# Tuning a minibinder against ribose-5-phosphate isomerase B

The target is ribose-5-phosphate isomerase B.

Target sequence: MKLIIGSDHGAVDLKEEVKRVLKEEFAEVEVEDVGTFGTESVDYPDVAEKVCTPVANGEADRGIVLCGTGIGISIAANKIKGIRAALCHETYTAKMSREHNNANVLAMGGRTTGFEIADEIVRTWMKTEFAGGRHERRVNKIMALEAK

Starting binder: RVDKRSPAFRAMREELKALYLEYKAKGAYDYSKDMDNLWQELRREAFRIGEKYGLERYVRRYRVIDIPHIVYGPLQ

Modelled complex:
Amino acid sequence: MKLIIGSDHGAVDLKEEVKRVLKEEFAEVEVEDVGTFGTESVDYPDVAEKVCTPVANGEADRGIVLCGTGIGISIAANKIKGIRAALCHETYTAKMSREHNNANVLAMGGRTTGFEIADEIVRTWMKTEFAGGRHERRVNKIMALEAK
Amino acid sequence: RVDKRSPAFRAMREELKALYLEYKAKGAYDYSKDMDNLWQELRREAFRIGEKYGLERYVRRYRVIDIPHIVYGPLQ
């Protein structure tokens, strides 16, 4: 599995914590970090595009996008055709986003997520499989909205 | 799950209070500004203080916006 991760300047520390969990507990996953790095101010829609374009093109399997609240970057991610970005707040939303919604991108907020909880969100999101069945029909309807 | 009356917790809380006041004075709670870099610094220092007292997991459960709750919340 290949995963792309990125953040704006407001969530660099959360991005590094997520990368630590992935490296330590999901070592089989190839992780590419598209930035940002350091304290330079960046616009989260540009980060969303860098993460989401490879996912949408099938060059990566999943993405993780992070900003201050996660809200803006999740909105931006969902503007990219083929992306199902889910803003997750705890393990229940992380589980449902995968099991029912087949989310290919996880969003979180660096200001709004404690790191202990973020670790559990990532673990749940990485381990949970799409259930298929009736959920696939609804996911197909979500994707059909893009065809306007 | 944490004994908030323990000497370790009380000592940690005093250090977190000093840290909070320092970062408040730097503008970490001035919502007219971009506070993201100050908040990441504040959180790194809060984690270090938590580790010093063996309470890092407790501190790591809080959002950076919740640090005043640790400092001024009840000890029970």

All structures and binding effects here are computed predictions, not experimental measurements.

## 1. p.Gln40Tyr

Gln40, in the binder's second helix, hydrogen-bonds to the backbone of target His9, Val12 and Asp13 and rests against Asp13. The predicted effect of p.Gln40Tyr is unfavorable for binding, so the starting design remains the baseline. The mutant cannot be placed reliably on the target. A bulky ring probably cannot reproduce the hydrogen bonds of glutamine's amide.

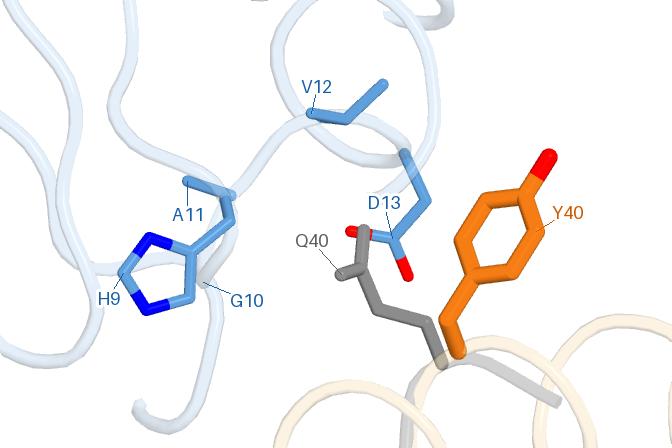
Binder p.Gln40Tyr, old side chain gray and new orange, with target residues His9 through Asp13 in blue. Throughout, dashed lines are the polar contacts of just the one model drawn; the text follows the consensus of the predictions, so the two can differ.

## 2. p.Arg43Glu

One turn along, binder Arg43 hydrogen-bonds to the backbone of target Gly110 and lies against target Phe115. The p.Arg43Glu mutant brings a large loss in predicted affinity and is dropped. Its binding arrangement is uncertain, but a negative charge would plausibly be unwelcome near target Asp13.

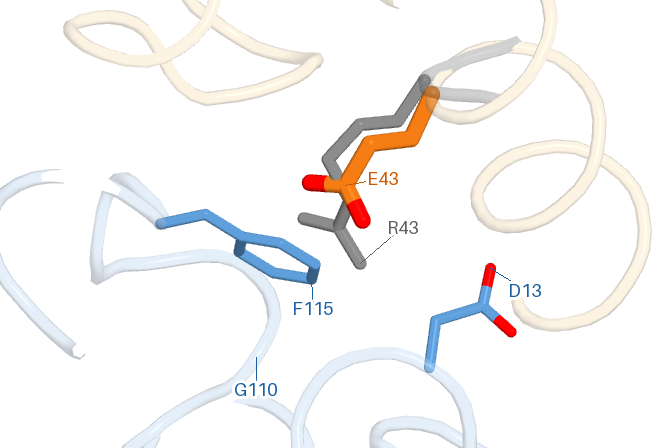
Binder p.Arg43Glu, overlaid on the baseline pose, with target Asp13, Gly110 and Phe115.

## 3. p.Phe47Tyr

Binder Phe47, also in the second helix, contacts target Phe115. Against the target, the p.Phe47Tyr form is predicted to perform on a par with the baseline, which stays unchanged. Tyrosine keeps the contact and adds a hydrogen bond to the Phe115 backbone. Meanwhile, binder Arg43 loses its bond to target Gly110 and touches target Asp13, so gains and losses may cancel.

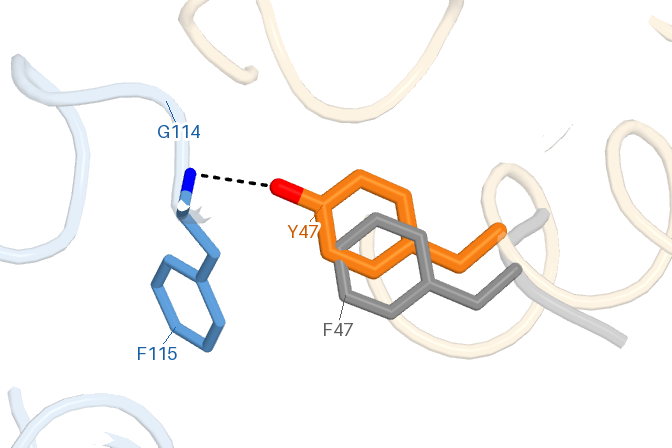
Binder p.Phe47Tyr with target Gly114 and Phe115.

## 4. p.Arg61Tyr

In the binder's third helix, Arg61 leans against target Glu116. Predicted affinity for the p.Arg61Tyr mutant goes up, making it the new baseline. Tyrosine still meets Glu116 and also reaches target Ile117. The arginine formed no salt bridge here, so trading its charge for a broad ring probably adds hydrophobic contact at little cost.

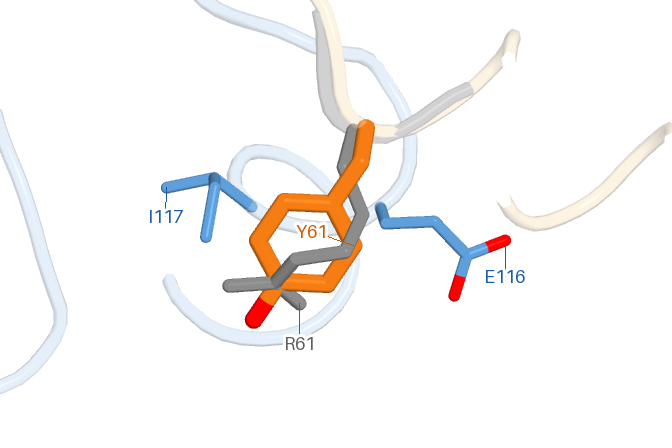
Binder p.Arg61Tyr with target Glu116 and Ile117.

## 5. p.Gln40His

Histidine replaces binder Gln40, the hydrogen-bonding partner of the target backbone at His9, Val12 and Asp13. The modelled effect of p.Gln40His on binding is unfavorable, and glutamine stays. No dependable bound structure emerges. Polarity alone seems insufficient, perhaps because histidine holds its donor and acceptor in a different geometry.

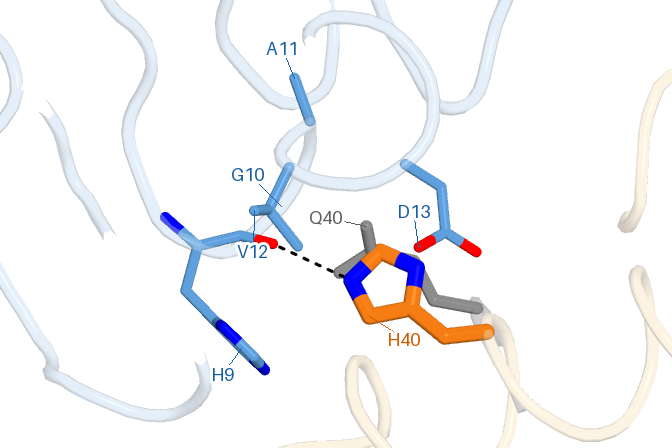
Binder p.Gln40His with target residues His9 through Asp13.

## 6. p.Tyr62Met

Binder Tyr62 sits in a loop and only grazes target Gly114. The p.Tyr62Met mutant delivers a large gain in predicted affinity and becomes the baseline. Methionine also just brushes Gly114, while binder Ile65 gains contact with target Arg111. The direct contacts do not explain so large a change, though a flexible side chain may let the neighboring segment settle closer.

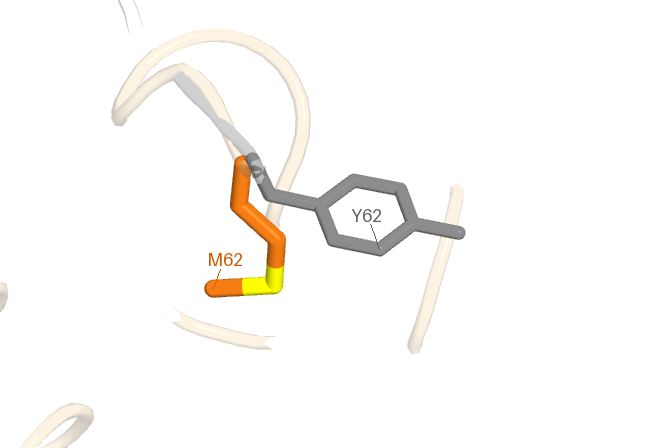
Binder p.Tyr62Met, with no target residue near enough to be drawn.

## 7. p.Trp39Leu

Trp39, in the binder's second helix, rests on target Arg111. Against the target, the p.Trp39Leu form is predicted to perform better than the baseline, and it is carried forward. Leucine touches the same residue, so the contacts offer no clear explanation. A smaller aliphatic group may fit more comfortably beside Arg111.

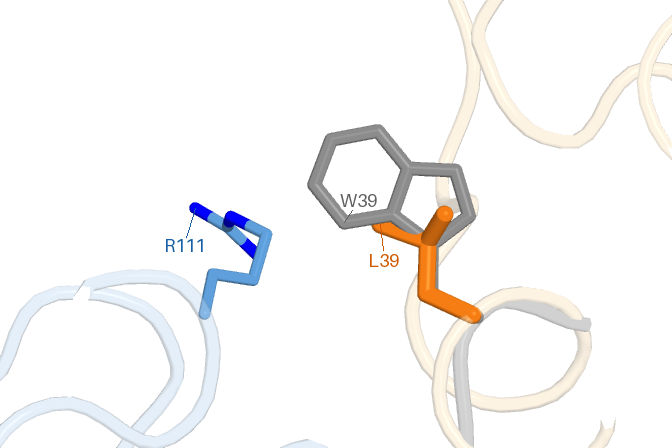
Binder p.Trp39Leu with target Arg111.

## 8. p.Arg43Ile

Isoleucine replaces binder Arg43, which spans the target's Gly110 backbone and Phe115. Predicted affinity for the p.Arg43Ile mutant goes down sharply, and the baseline holds. Isoleucine makes no lasting contact with the target. Its short, beta-branched side chain may suit this helical position poorly.

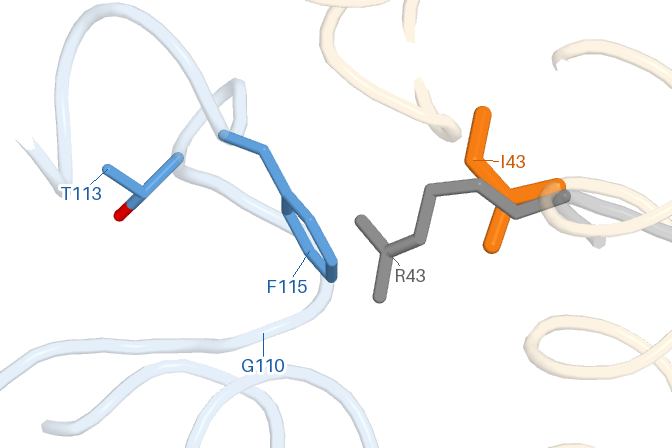
Binder p.Arg43Ile with target Gly110, Thr113 and Phe115.

## 9. p.Arg43Met

Methionine now takes the place of binder Arg43 beside target Gly110 and Phe115. The computed effect of p.Arg43Met is neutral for binding, and arginine is retained. Methionine also lacks a persistent target contact, but binder Arg60 now touches Phe115. Arginine's hydrogen bond therefore looks dispensable, and a long, unbranched chain without negative charge may matter more.

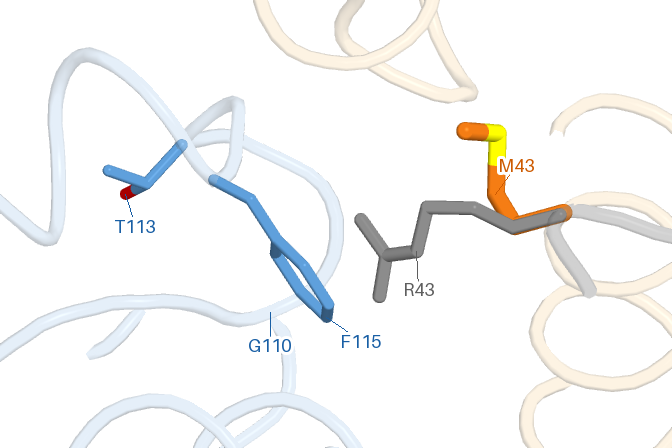
Binder p.Arg43Met with target Gly110, Thr113 and Phe115.

## 10. p.Arg44Lys

From the second helix, binder Arg44 forms a salt bridge with target Asp13. The p.Arg44Lys mutant comes out near parity in predicted affinity and is not adopted. Lysine does not engage the target consistently. However, binder Arg43 takes over the salt bridge and binder Gln40 gains a hydrogen bond to the backbone of target Gly10, which probably compensates.

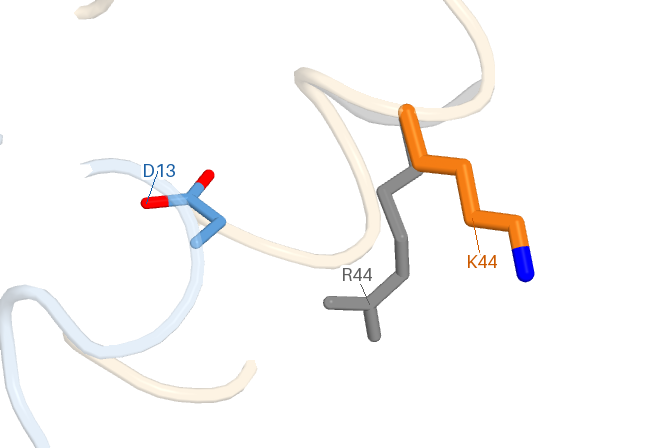
Binder p.Arg44Lys with target Asp13.

## 11. p.Arg63Gly

Arg63, in a binder loop, lies along target loop residues Thr112 and Thr113. Against the target, the p.Arg63Gly form is expected to perform worse than the baseline and is set aside. Glycine only skims target Arg111 through Gly114, although binder Val64 gains a backbone-to-backbone hydrogen bond with Arg111. Lost side-chain contact and a floppier loop probably outweigh that bond.

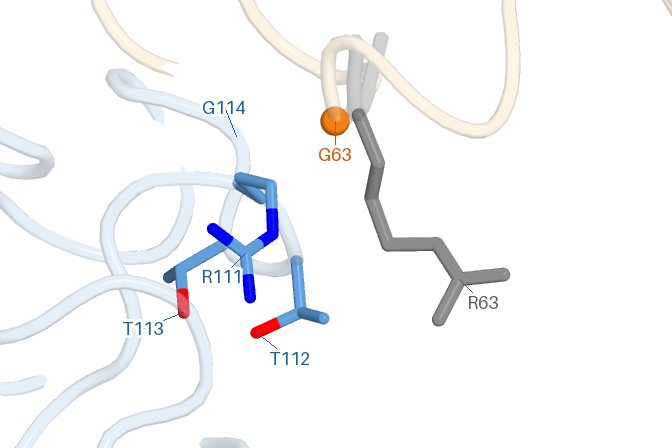
Binder p.Arg63Gly with target Arg111 through Gly114.

## 12. p.Gln40His

In the current baseline, binder Gln40 bonds to the backbone of target His9, Val12 and Asp13 and nestles against Gly10 and Asp13. Predicted affinity for p.Gln40His in this background goes down steeply, so glutamine stays.

Histidine hydrogen-bonds to the His9 backbone and to Asp13, which it also touches, but the backbone bonds to Val12 and Asp13 disappear. Binder Asp36 and Asn37 find new contacts around target His9 and Gly10. Meanwhile, binder Asp34, Asn37 and Arg44 lose their polar links to target His9, Thr39 and Asp13, respectively. The ring appears to disturb the surrounding network.

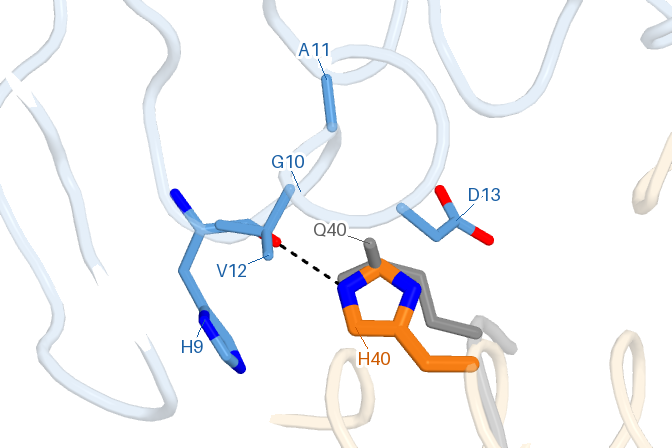
Binder p.Gln40His with target residues His9 through Asp13.

## 13. p.Arg63Pro

Proline replaces binder Arg63, which contacts target Thr112 and Thr113. The predicted effect of p.Arg63Pro is strongly unfavorable for binding, and the mutant is discarded. Its position on the target is unresolved. Proline both shortens the side chain and constrains the backbone, which may distort the loop.

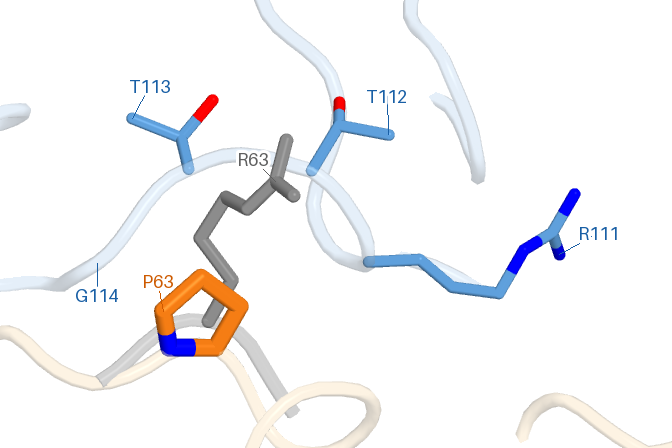
Binder p.Arg63Pro, overlaid on the baseline pose, with target Arg111 through Gly114.

## 14. p.Leu39Tyr

Binder Leu39 sits against target Arg111. The p.Leu39Tyr mutant shows a loss of predicted affinity, so leucine remains. Tyrosine still meets Arg111, as tryptophan did. Both aromatic residues trail leucine, suggesting that size or shape matters more than simply making the contact.

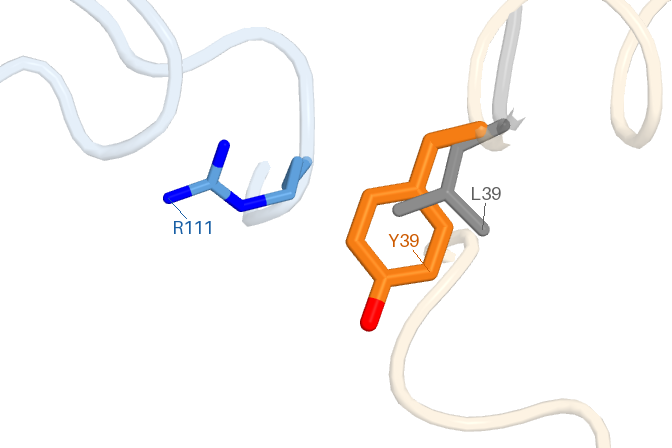
Binder p.Leu39Tyr with target Arg111.

## 15. p.Gln40Leu

Leucine replaces binder Gln40, whose amide engages the backbone of target His9, Val12 and Asp13. Against the target, the p.Gln40Leu form is predicted to perform worse than the baseline and is dropped. Leucine touches Val12 and Asp13 but cannot hydrogen-bond through its side chain, the likely cost. Elsewhere, binder Asp36 gains a bond to target His9 but approaches the like-charged target Asp8, and binder Val64 loses touch with target Arg111.

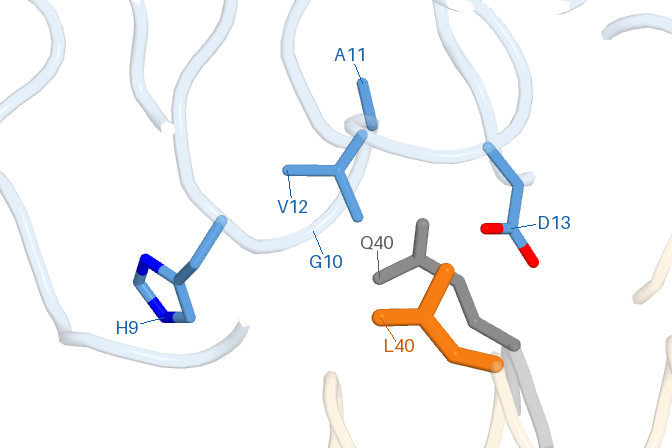
Binder p.Gln40Leu with target residues His9 through Asp13.

## 16. p.Phe47Asp

The ring of binder Phe47 lies against target Phe115. The p.Phe47Asp mutant suffers a large loss in predicted affinity, leaving the baseline in place. The complex cannot be modelled with confidence. A small, charged side chain is probably a poor partner for Phe115, whereas tyrosine preserved the aromatic contact.

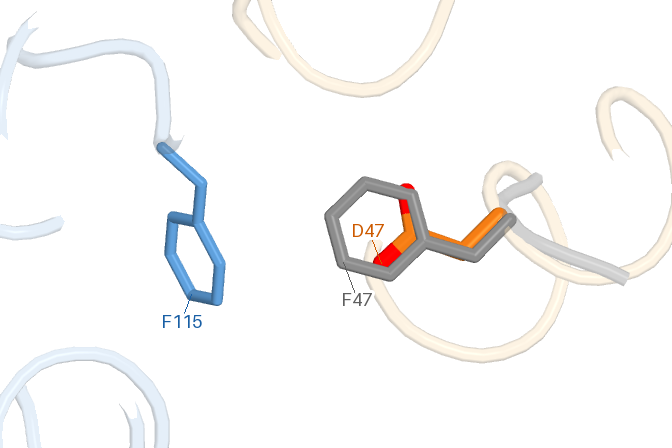
Binder p.Phe47Asp, overlaid on the baseline pose, with target Phe115.

## 17. p.Arg44Tyr

Binder Arg44 pairs its charge with target Asp13. Predicted affinity for the p.Arg44Tyr mutant goes down sharply, and arginine is kept. There is no trustworthy bound arrangement to inspect. Unlike lysine, tyrosine removes the positive charge and adds a rigid ring, and either could be responsible.

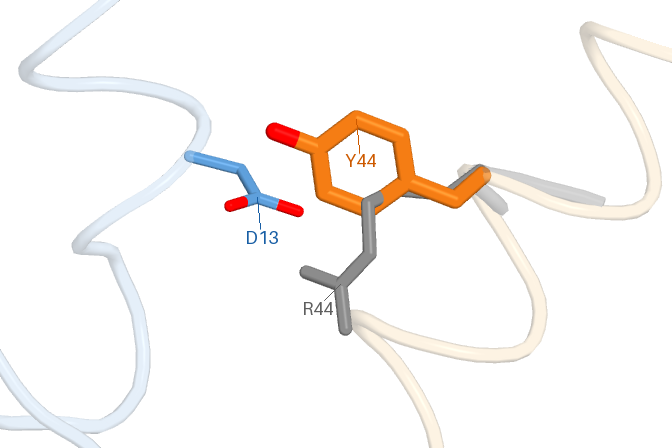
Binder p.Arg44Tyr, overlaid on the baseline pose, with target Asp13.

## 18. p.Arg63Lys

Lysine replaces binder Arg63 alongside target Thr112 and Thr113. The computed effect of p.Arg63Lys is neutral for binding, so the baseline is unchanged. Lysine keeps only the Thr112 contact. A long, positive side chain seems sufficient, perhaps because it preserves the loop's shape better than glycine or proline.

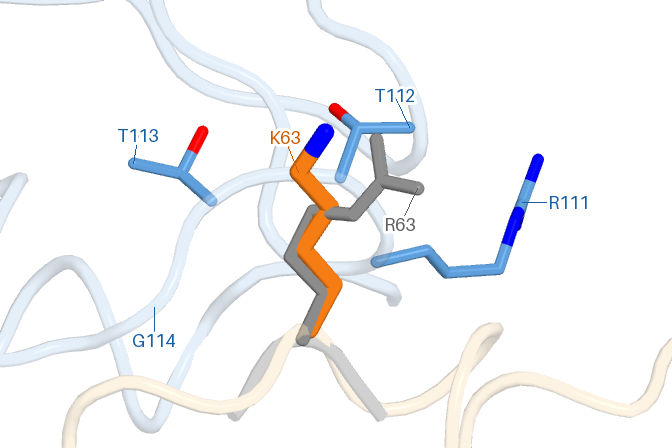
Binder p.Arg63Lys with target Arg111 through Gly114.

## What this target wants from a binder

The best design is p.Trp39Leu+p.Arg61Tyr+p.Tyr62Met. It is predicted to bind far better than the start, and its interface is modelled with confidence.

Final binder: RVDKRSPAFRAMREELKALYLEYKAKGAYDYSKDMDNLLQELRREAFRIGEKYGLERYVRYMRVIDIPHIVYGPLQ

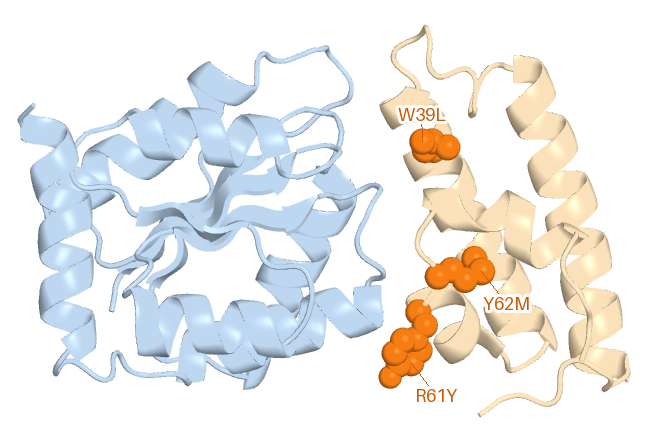
The final complex, target pale blue and binder pale orange, with side chains that differ from the start as orange spheres.

Around target His9 through Asp13, the predictions favor precise polar contacts. Glutamine is preferred at binder position 40, with arginine or lysine at 44. Binder Asp34, Asp36 and Asn37 extend this network, though they were not varied.

Along target Gly110 through Ile117, shape appears to matter most. The predictions favor a binder with leucine at 39, arginine or methionine at 43, an aromatic ring at 47, tyrosine at 61, methionine at 62, and arginine or lysine at 63. Binder Arg57 and Arg60, also not varied, form salt bridges with the acidic patch around target Glu116.

For the binder, the predictions argue against aromatic bulk at 39, tyrosine, histidine or leucine at 40, glutamate or isoleucine at 43, tyrosine at 44, aspartate at 47, and glycine or proline at 63.